Substitutions in an antibody Fv against a Dinoroseobacter inhibitor I9 domain-containing protein

Target sequence: MDTTLKVHIGLKPQAAQTLKALPSEARDAWVEKHIHAHPVTFETFETYGFLSCTLDRADMLSTVKAAPEVDWVEIDRKMSAI

Starting Fv: VH: QVQLVQSGAEVKKPGASVKVSCKASGYTFTPAYMNWVRQAPGQGLEWMGNIYFLDGDTNYNEKFKNRVTMTRDTSTSTVYMELSSLRSEDTAVYYCARPLYVDGDYWGQGTLVTVSS VL: DIVMTQSPDSLAVSLGERATINCKSSQSIYYPSLGSNMLTWYQQKPGQPPKLLIYWASTRASGVPDRFSGSGSGTDFTLTISSLQAEDVAVYYCQNEGKLPFTFGGGTKVEIK

Predicted structure:
């Protein structure tokens, strides 16, 4: 099984408005279908306007970035010293 | 679209402090690490530390740990690096940098800090 | 601290010929959740900030010409410029981004022979 990757995703304004308008129970499915990522929480979206997600594999980064709804993708490297 | 704009050049005397700002513009807030890297004239690159923009958590290069403080202001999308007890060997260009690997990286234009008597 | 050792310190290469720059880390910089070595290559021209070329040891950054490639395994890494162009005259740096502190190599100056 591939190691999952934590990411933050900025949406284009129209996509963000669409997601904001959805019922909370429909948001996971929308993100998985259109963004190709698994939401961890929507707290960051509600507070700061970006998504916090995981990817099944690192090679999914190019797929996520290519999605028309996506403005930017940033890898979450927050970690203790190894 | 993203630009990192740093504060202007500084001239300081030994023993003083300097605080360099780095403002992100042209994009919405992001939670990523901002790195600080310096380069003395004619020398290589030296990593000073970073700050996680979302929560303000820091990692410092031990060389600077007792003299460097990094802070951020999420409302203005700005990070700060303060270096105290300045010495002549701290004369350098100081860069902020944010790696967005899929979209490339972003570096500030650099801030020259000159420490002289 | 992880020491990043670049070689050579300077390199003169004829236009159109291959340039090879080596970087060795004193410890592993492998990041298991990415399945990659966190080795980054930068290009820096006088009066400019560094520019990202390669990340994760072998992944070319957006907009970087195909003649730049990164490779390596374990602790030994290589940046290759397959056909040197005039605009490739610069200093090249490797950086450890896998293990704090995120140290740089000493740099390699590439010139036209």
């Amino acid at each position: 099984m591939d190691t999952t990757l934590k990411v933050h995703i900025g949406l284009k304004p129209q996509a963000a408005q669409t997601l904001k308008a959805l019922p909370s129970e429909a948001r996971d499915a929308w993100v998985e279908k259109h963004i190709h990522a698994h939401p961890v929480t929507f707290e960051t979206f509600e507070t700061y306007g970006f998504l916090s997600c995981t990817l099944d594999r690192a090679d999914m980064l190019s797929t996520v970035k290519a999605a028309p709804e996506v403005d930017w993708v940033e890898i979450d490297r927050k970690m203790s010293a190894i | 679209q993203v630009q990192l704009v740093q504060s202007g050049a500084e001239v300081k005397k030994p023993g003083a402090s300097v605080k360099v700002s780095c403002k992100a513009s042209g994009y919405t807030f992001t939670p990523a690490y901002m790195n600080w890297v310096r380069q003395a004239p004619g020398q290589g690159l030296e990593w000073m530390g970073n700050i996680y923009f979302l929560d303000g958590d820091t990692n410092y290069n031990e060389k600077f740990k007792n003299r460097v403080t990094m802070t951020r202001d999420t409302s203005t999308s700005t990070v700060y690096m303060e270096l105290s007890s300045l010495r002549s060997e701290d004369t350098a260009v100081y860069y902020c940098a944010r790696p967005l690997y899929v979209d490339g990286d972003y570096w500030g234009q650099g801030t020259l800090v000159t420490v002289s008597s | 601290d992880i020491v990043m050792t670049q070689s050579p310190d300077s390199l003169a290469v004829s236009l159109g010929e291959r340039a090879t720059i080596n970087c060795k880390s004193s410890q592993s910089i492998y990041y298991p959740s990415l399945g990659s070595n966190m080795l980054t290559w930068y290009q820096q021209k006088p009066g400019q900030p560094p520019k990202l070329l390669i990340y994760w040891a072998s992944t070319r950054a957006s907009g970087v010409p195909d003649r730049f490639s990164g490779s390596g395994s374990g602790t030994d890494f290589t940046l290759t410029i397959s056909s040197l162009q005039a605009e490739d005259v610069a200093v090249y740096y490797c950086q450890n981004e896998g293990k704090l502190p995120f140290t740089f190599g000493g740099g390699t100056k590439v010139e036209i022979k």

The site on this inhibitor I9 domain-containing protein includes helix residues Tyr48, Leu61 and Lys65, strand residues Leu5, His8 and Trp72 through Ile75, and loop residues such as Phe50, Arg77, Lys78 and Ile82. Antibody residues are marked heavy or light, and unmarked residues belong to the target. Numbering runs sequentially along each chain. All structures and binding outcomes here are computational estimates, and none has been measured. Each candidate is compared with the parent sequence, the best design up to that point.

Candidate 1. Heavy Thr30 rests on Trp72, heavy Tyr52 touches Lys78 and hydrogen-bonds to Asp76, and light Glu97 makes a backbone hydrogen bond to Arg77. What follows from changing heavy threonine 30 to isoleucine, heavy tyrosine 52 to threonine and light glutamate 97 to leucine? Result: The candidate ranks far worse. No reliable pose emerges, so blaming the lost tyrosine contacts is only a guess.

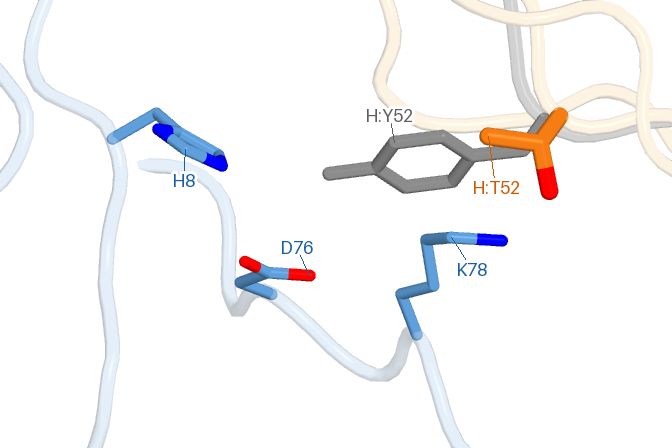
Heavy tyrosine 52 to threonine is overlaid on the parent pose, with the old side chain gray, the new one orange and target His8, Asp76 and Lys78 blue. Throughout, dashed lines are the polar contacts of just the one model drawn; the description keeps to bonds found in a majority of the models.

Candidate 2. Heavy Tyr101 only grazes Ile75 and Arg77. Does changing heavy tyrosine 101 to arginine matter? Result: The predicted effect is about neutral, and the parent sequence stays. Arginine meets Trp72 and forms a salt bridge with Glu74, but heavy Val102 loses Leu61, which may cancel the gain.

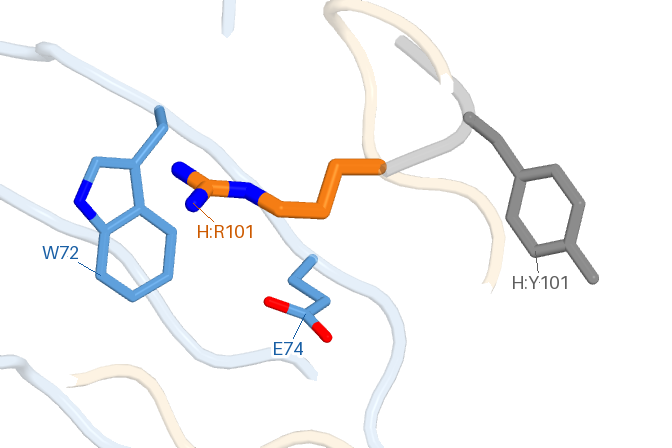
Heavy tyrosine 101 to arginine appears near target Trp72 and Glu74, with the parent overlaid on the new pose.

Candidate 3. Heavy Pro31 lies against His8 and Phe50, heavy Asp103 pairs with Lys65, and light Tyr31 touches Met79. What if we change heavy proline 31 to isoleucine, heavy aspartate 103 to leucine and light tyrosine 31 to isoleucine? Result: The set is expected to hurt. Heavy Ile31 keeps both partners, and heavy Leu103 reaches Trp72 and Glu74. However, the Lys65 salt bridge disappears, and light Ile31 and heavy Phe29 lose contact, probably outweighing the gains.

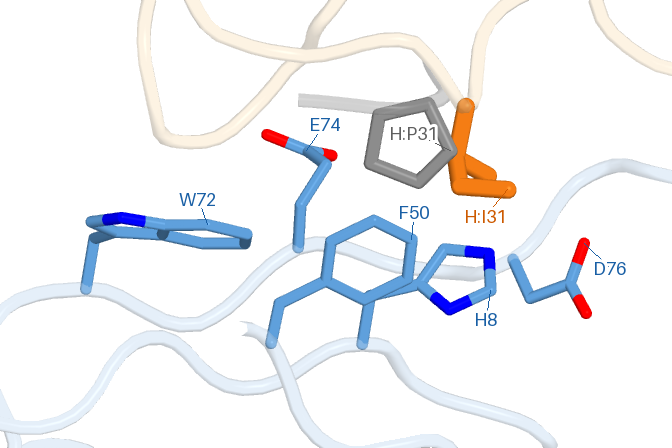
Heavy proline 31 to isoleucine is shown with target His8, Phe50 and Trp72.

Candidate 4. Heavy Val102 sits against Leu61 and Lys65. How does heavy valine 102 to phenylalanine fare? Result: It ranks better and becomes the parent sequence. The ring keeps both partners and plausibly covers the leucine and the lysine's hydrocarbon stem more fully. Elsewhere, light Ser33 gains Leu5, while heavy Phe29 loses Phe50 and heavy Tyr52 its hydrogen bond to Asp76.

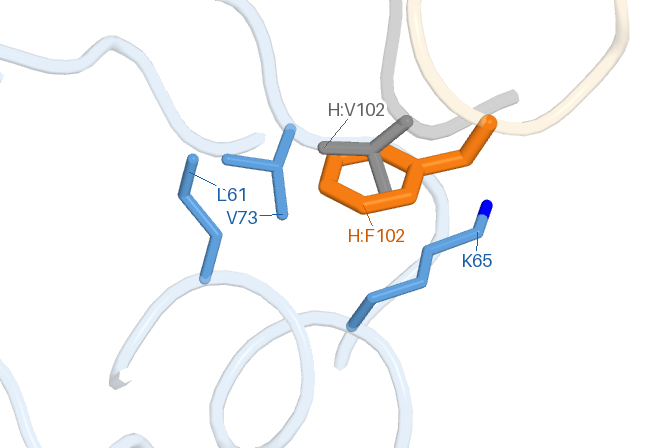
Heavy valine 102 to phenylalanine is shown with target Leu61, Lys65 and Val73.

Candidate 5. Heavy Tyr101 now lacks a steady partner, light Met38 touches Arg77, and light Phe102 touches Met79. What comes of changing heavy tyrosine 101 to glutamate, light methionine 38 to leucine and light phenylalanine 102 to leucine? Result: The predicted effect is negative. The glutamate pairs with Arg77 but lies near Glu74, while light Leu38 keeps Arg77 and light Leu102 scarcely reaches Met79. Charge repulsion and thinner packing may both contribute.

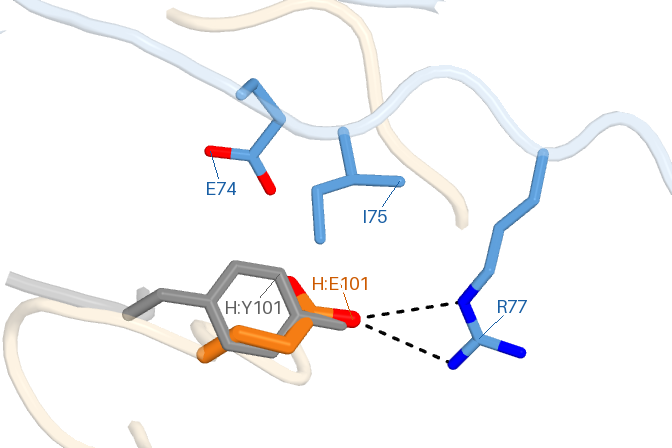
Heavy tyrosine 101 to glutamate appears with target Glu74, Ile75 and Arg77.

Candidate 6. Lys78 lies against heavy Tyr52 and pairs with heavy Asp55, while light Ser33 touches Leu5. What happens on changing heavy tyrosine 52 to arginine, heavy aspartate 55 to isoleucine and light serine 33 to glycine? Result: This ranks worse. The isoleucine finds Tyr48 and Phe50, but the arginine and glycine make only glancing contacts. Heavy Tyr33 and heavy Asp57 also release Lys78, suggesting that dismantling this lysine's surroundings is costly.

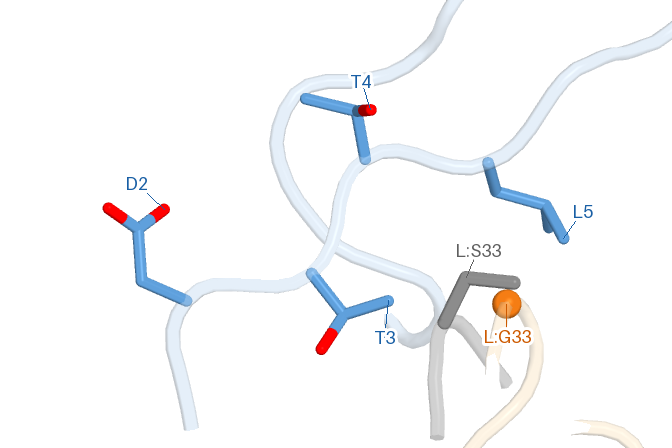
Light serine 33 to glycine appears with target Asp2, Thr3, Thr4 and Leu5.

Candidate 7. Heavy Pro31 contacts His8, Phe50 and Trp72, heavy Asn50 grazes Met79, and heavy Tyr52 meets Lys78. What about heavy proline 31 to methionine, heavy asparagine 50 to phenylalanine and heavy tyrosine 52 to aspartate? Result: The combination is computed to be strongly unfavorable. The aspartate pairs with Lys78, but the pose shifts and neither new hydrophobic residue finds a steady partner. An extra salt bridge apparently cannot replace the original fit.

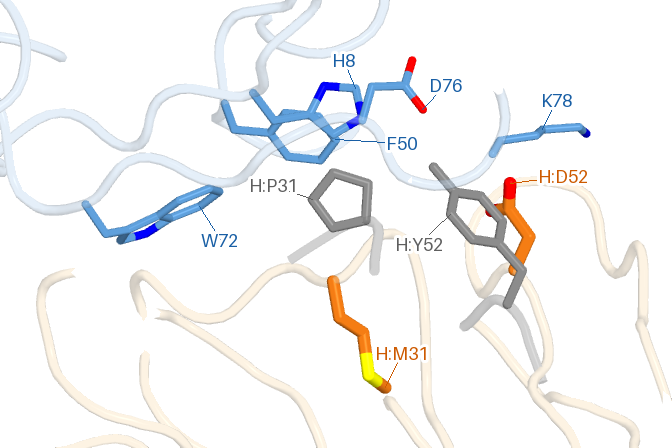
Heavy proline 31 to methionine and heavy tyrosine 52 to aspartate appear with target His8, Phe50, Trp72 and Lys78.

Candidate 8. Heavy Thr30 touches Trp72, light Leu34 touches Leu5, and light Trp56 covers Leu61 and Ile75. How do heavy threonine 30 to leucine, light leucine 34 to isoleucine and light tryptophan 56 to tyrosine fare? Result: Together they are expected to hurt. The first two positions lose their partners and merely brush the target, and the tyrosine keeps only Ile75. Reduced hydrophobic coverage is the likely cause.

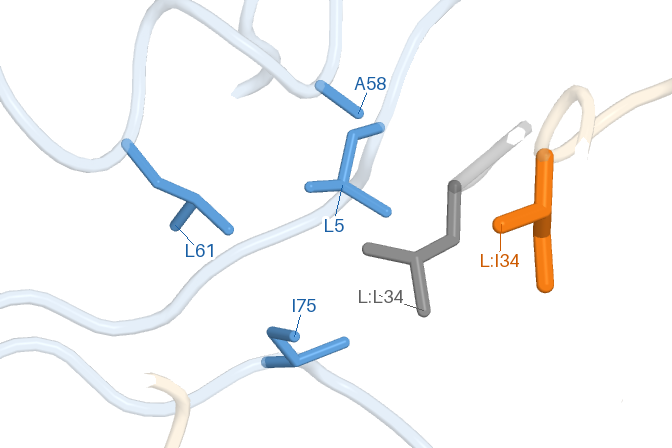
Light leucine 34 to isoleucine is drawn with target Leu5, Ala58, Leu61 and Ile75.

Candidate 9. Heavy Tyr52 meets Lys78, heavy Leu54 meets Tyr48 and Phe50, and light Leu34 meets Leu5. What if we change heavy tyrosine 52 to phenylalanine, heavy leucine 54 to isoleucine and light leucine 34 to tyrosine? Result: The predicted effect is strongly negative. Without a trustworthy pose, contacts cannot explain why.

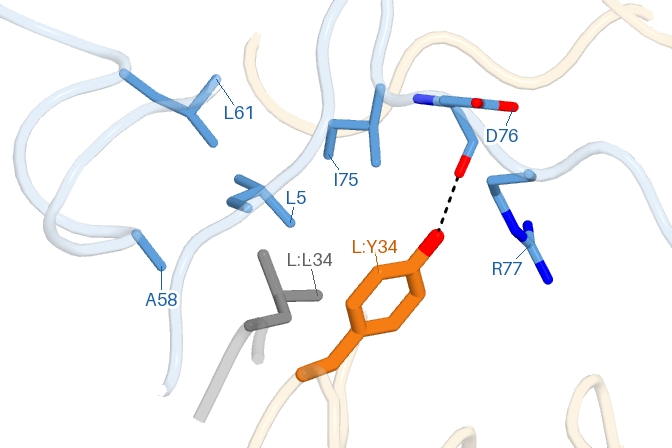
Light leucine 34 to tyrosine is drawn with target Leu5, Ala58, Leu61 and Ile75.

Candidate 10. Light Trp56 covers Leu61 and Ile75, light Gly98 grazes Arg77, and light Phe102 touches Met79. What follows from light tryptophan 56 to tyrosine, light glycine 98 to asparagine and light phenylalanine 102 to tyrosine? Result: The candidate ranks worse. The asparagine makes a backbone hydrogen bond to Arg77, but the tyrosines give up Leu61 and Met79. As in candidate 8, light Tyr56 seems too small to span both hydrophobic partners.

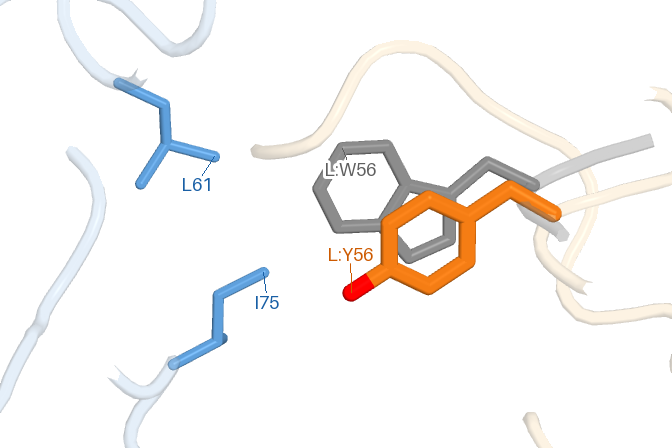
Light tryptophan 56 to tyrosine is shown beside target Leu61 and Ile75.

Candidate 11. Heavy Ala32 has no consistent target contact. What does heavy alanine 32 to serine do? Result: It ranks about the same and is not kept. Serine only brushes Glu74, presumably too lightly to matter.

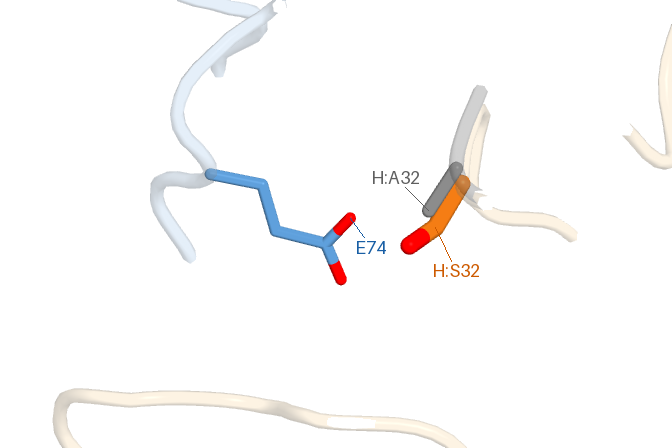
Heavy alanine 32 to serine is shown beside target Glu74.

Candidate 12. Heavy Thr28 has no steady partner, light Tyr31 rests on Arg77, and light Gly98 grazes that arginine. What comes of heavy threonine 28 to proline, light tyrosine 31 to tryptophan and light glycine 98 to leucine? Result: The set is computed to be favorable and enters the parent sequence. The tryptophan spreads over Leu5, Ile75, Arg77, Ser80 and Ile82 and hydrogen-bonds to the Ala81 backbone. The leucine touches Ile82 and makes a backbone hydrogen bond to Arg77, while the proline has no steady contact here. Broader coverage of this target loop probably explains the gain, though no substitution is tested alone.

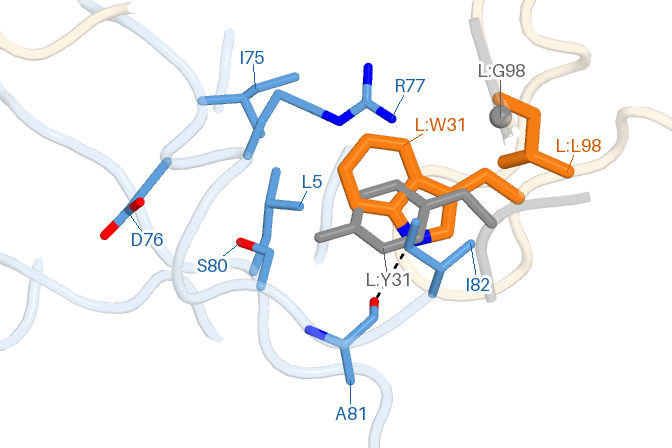
Light tyrosine 31 to tryptophan and light glycine 98 to leucine appear with target Ile75, Arg77, Ser80, Ala81 and Ile82.

Candidate 13. Heavy Thr30 now lacks a steady partner, heavy Ala32 brushes Glu74, and light Glu97 makes its backbone hydrogen bond to Arg77. How do heavy threonine 30 to leucine, heavy alanine 32 to serine and light glutamate 97 to aspartate fare? Result: They are expected to help, and all are carried forward. The leucine grazes Phe50, the serine has no steady contact, and the aspartate keeps the backbone bond. Heavy Phe29 loses Tyr48 and light Trp31 loses Leu5, so the contacts leave the gain unexplained.

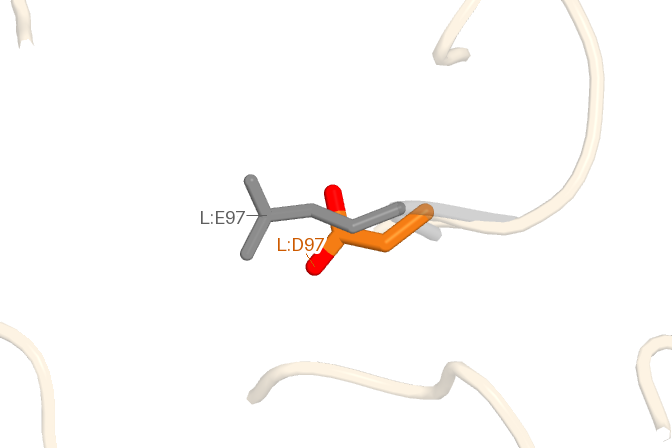
Light glutamate 97 to aspartate is shown with no target residue near enough to draw.

Candidate 14. Heavy Leu30 grazes Phe50, heavy Tyr33 lies against Arg77 and Lys78, and heavy Tyr52 meets Lys78. What about heavy leucine 30 to phenylalanine, heavy tyrosine 33 to valine and heavy tyrosine 52 to histidine? Result: This ranks far worse. The histidine keeps Lys78 and hydrogen-bonds to Asp76, but the phenylalanine and valine only skim Glu74. Losing the heavy Tyr33 ring may outweigh new hydrogen bonds from heavy Tyr27 to Asp71 and Trp72.

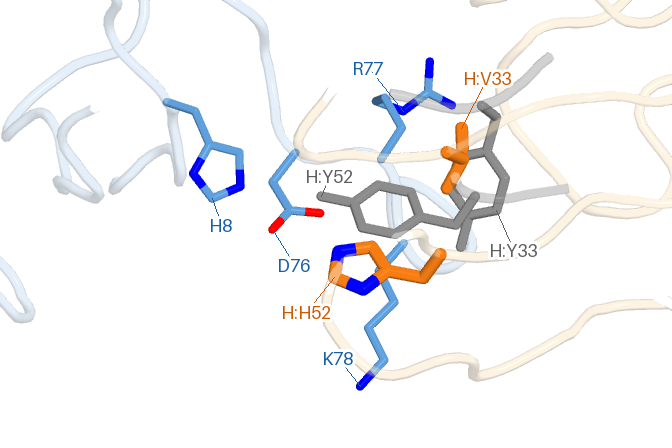
Heavy tyrosine 52 to histidine and heavy tyrosine 33 to valine appear with target Asp76, Arg77 and Lys78.

Candidate 15. Heavy Tyr27 touches Trp72, heavy Tyr33 meets Arg77 and Lys78, and light Trp31 covers Ile75, Arg77, Ser80 and Ile82. What follows from heavy tyrosine 27 to phenylalanine, heavy tyrosine 33 to aspartate and light tryptophan 31 to isoleucine? Result: The predicted effect is large and negative. The aspartate pairs with Arg77, but the phenylalanine disengages, the isoleucine keeps only Ser80, and light Asp97 loses its backbone bond. Charge pairing seems a poor replacement for broad aromatic contact.

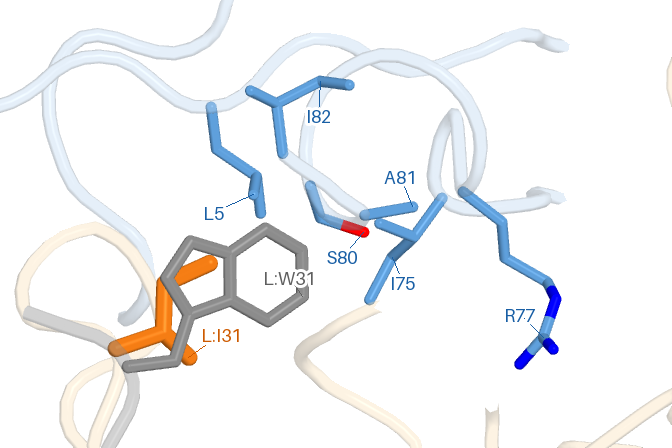
Light tryptophan 31 to isoleucine is drawn with target Ile75, Arg77, Ser80 and Ile82.

Candidate 13 is the overall best, combining its substitutions with those of candidates 4 and 12. It ranks far better than the start, and its interface is predicted with moderate confidence.

Final Fv: VH: QVQLVQSGAEVKKPGASVKVSCKASGYPFLPSYMNWVRQAPGQGLEWMGNIYFLDGDTNYNEKFKNRVTMTRDTSTSTVYMELSSLRSEDTAVYYCARPLYFDGDYWGQGTLVTVSS VL: DIVMTQSPDSLAVSLGERATINCKSSQSIYWPSLGSNMLTWYQQKPGQPPKLLIYWASTRASGVPDRFSGSGSGTDFTLTISSLQAEDVAVYYCQNDLKLPFTFGGGTKVEIK

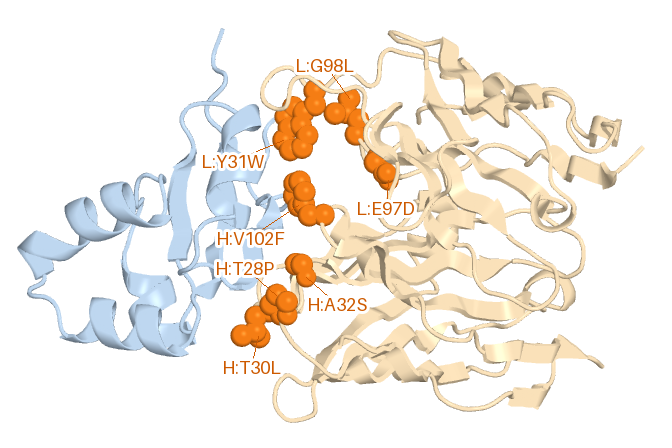
The final complex shows the target in pale blue and the binder in pale orange, with side chains that differ from the start as orange spheres.

The predictions favor large hydrophobic side chains at several positions: heavy Phe102 on Leu61 and Lys65, light Trp56 across Leu61 and Ile75, and light Trp31 with light Leu98 around Arg77 and Ile82. Only heavy Phe102 has its predicted benefit isolated. The favored design also surrounds Lys78 with rings (heavy Tyr33 and heavy Tyr52) and acids (heavy Asp55 and heavy Asp57), and pairs heavy Asp103 with Lys65. Compact heavy Pro31 fits against His8, Phe50 and Trp72, and light Leu34 covers Leu5 and Ile75.

Judging from grouped substitutions, the predictions disfavor shrinking these aromatics, replacing heavy Tyr52, heavy Pro31 or light Leu34, removing the acids that meet the target's lysines, and placing an acid beside Glu74. They favor keeping existing packing over trading it for a new salt bridge.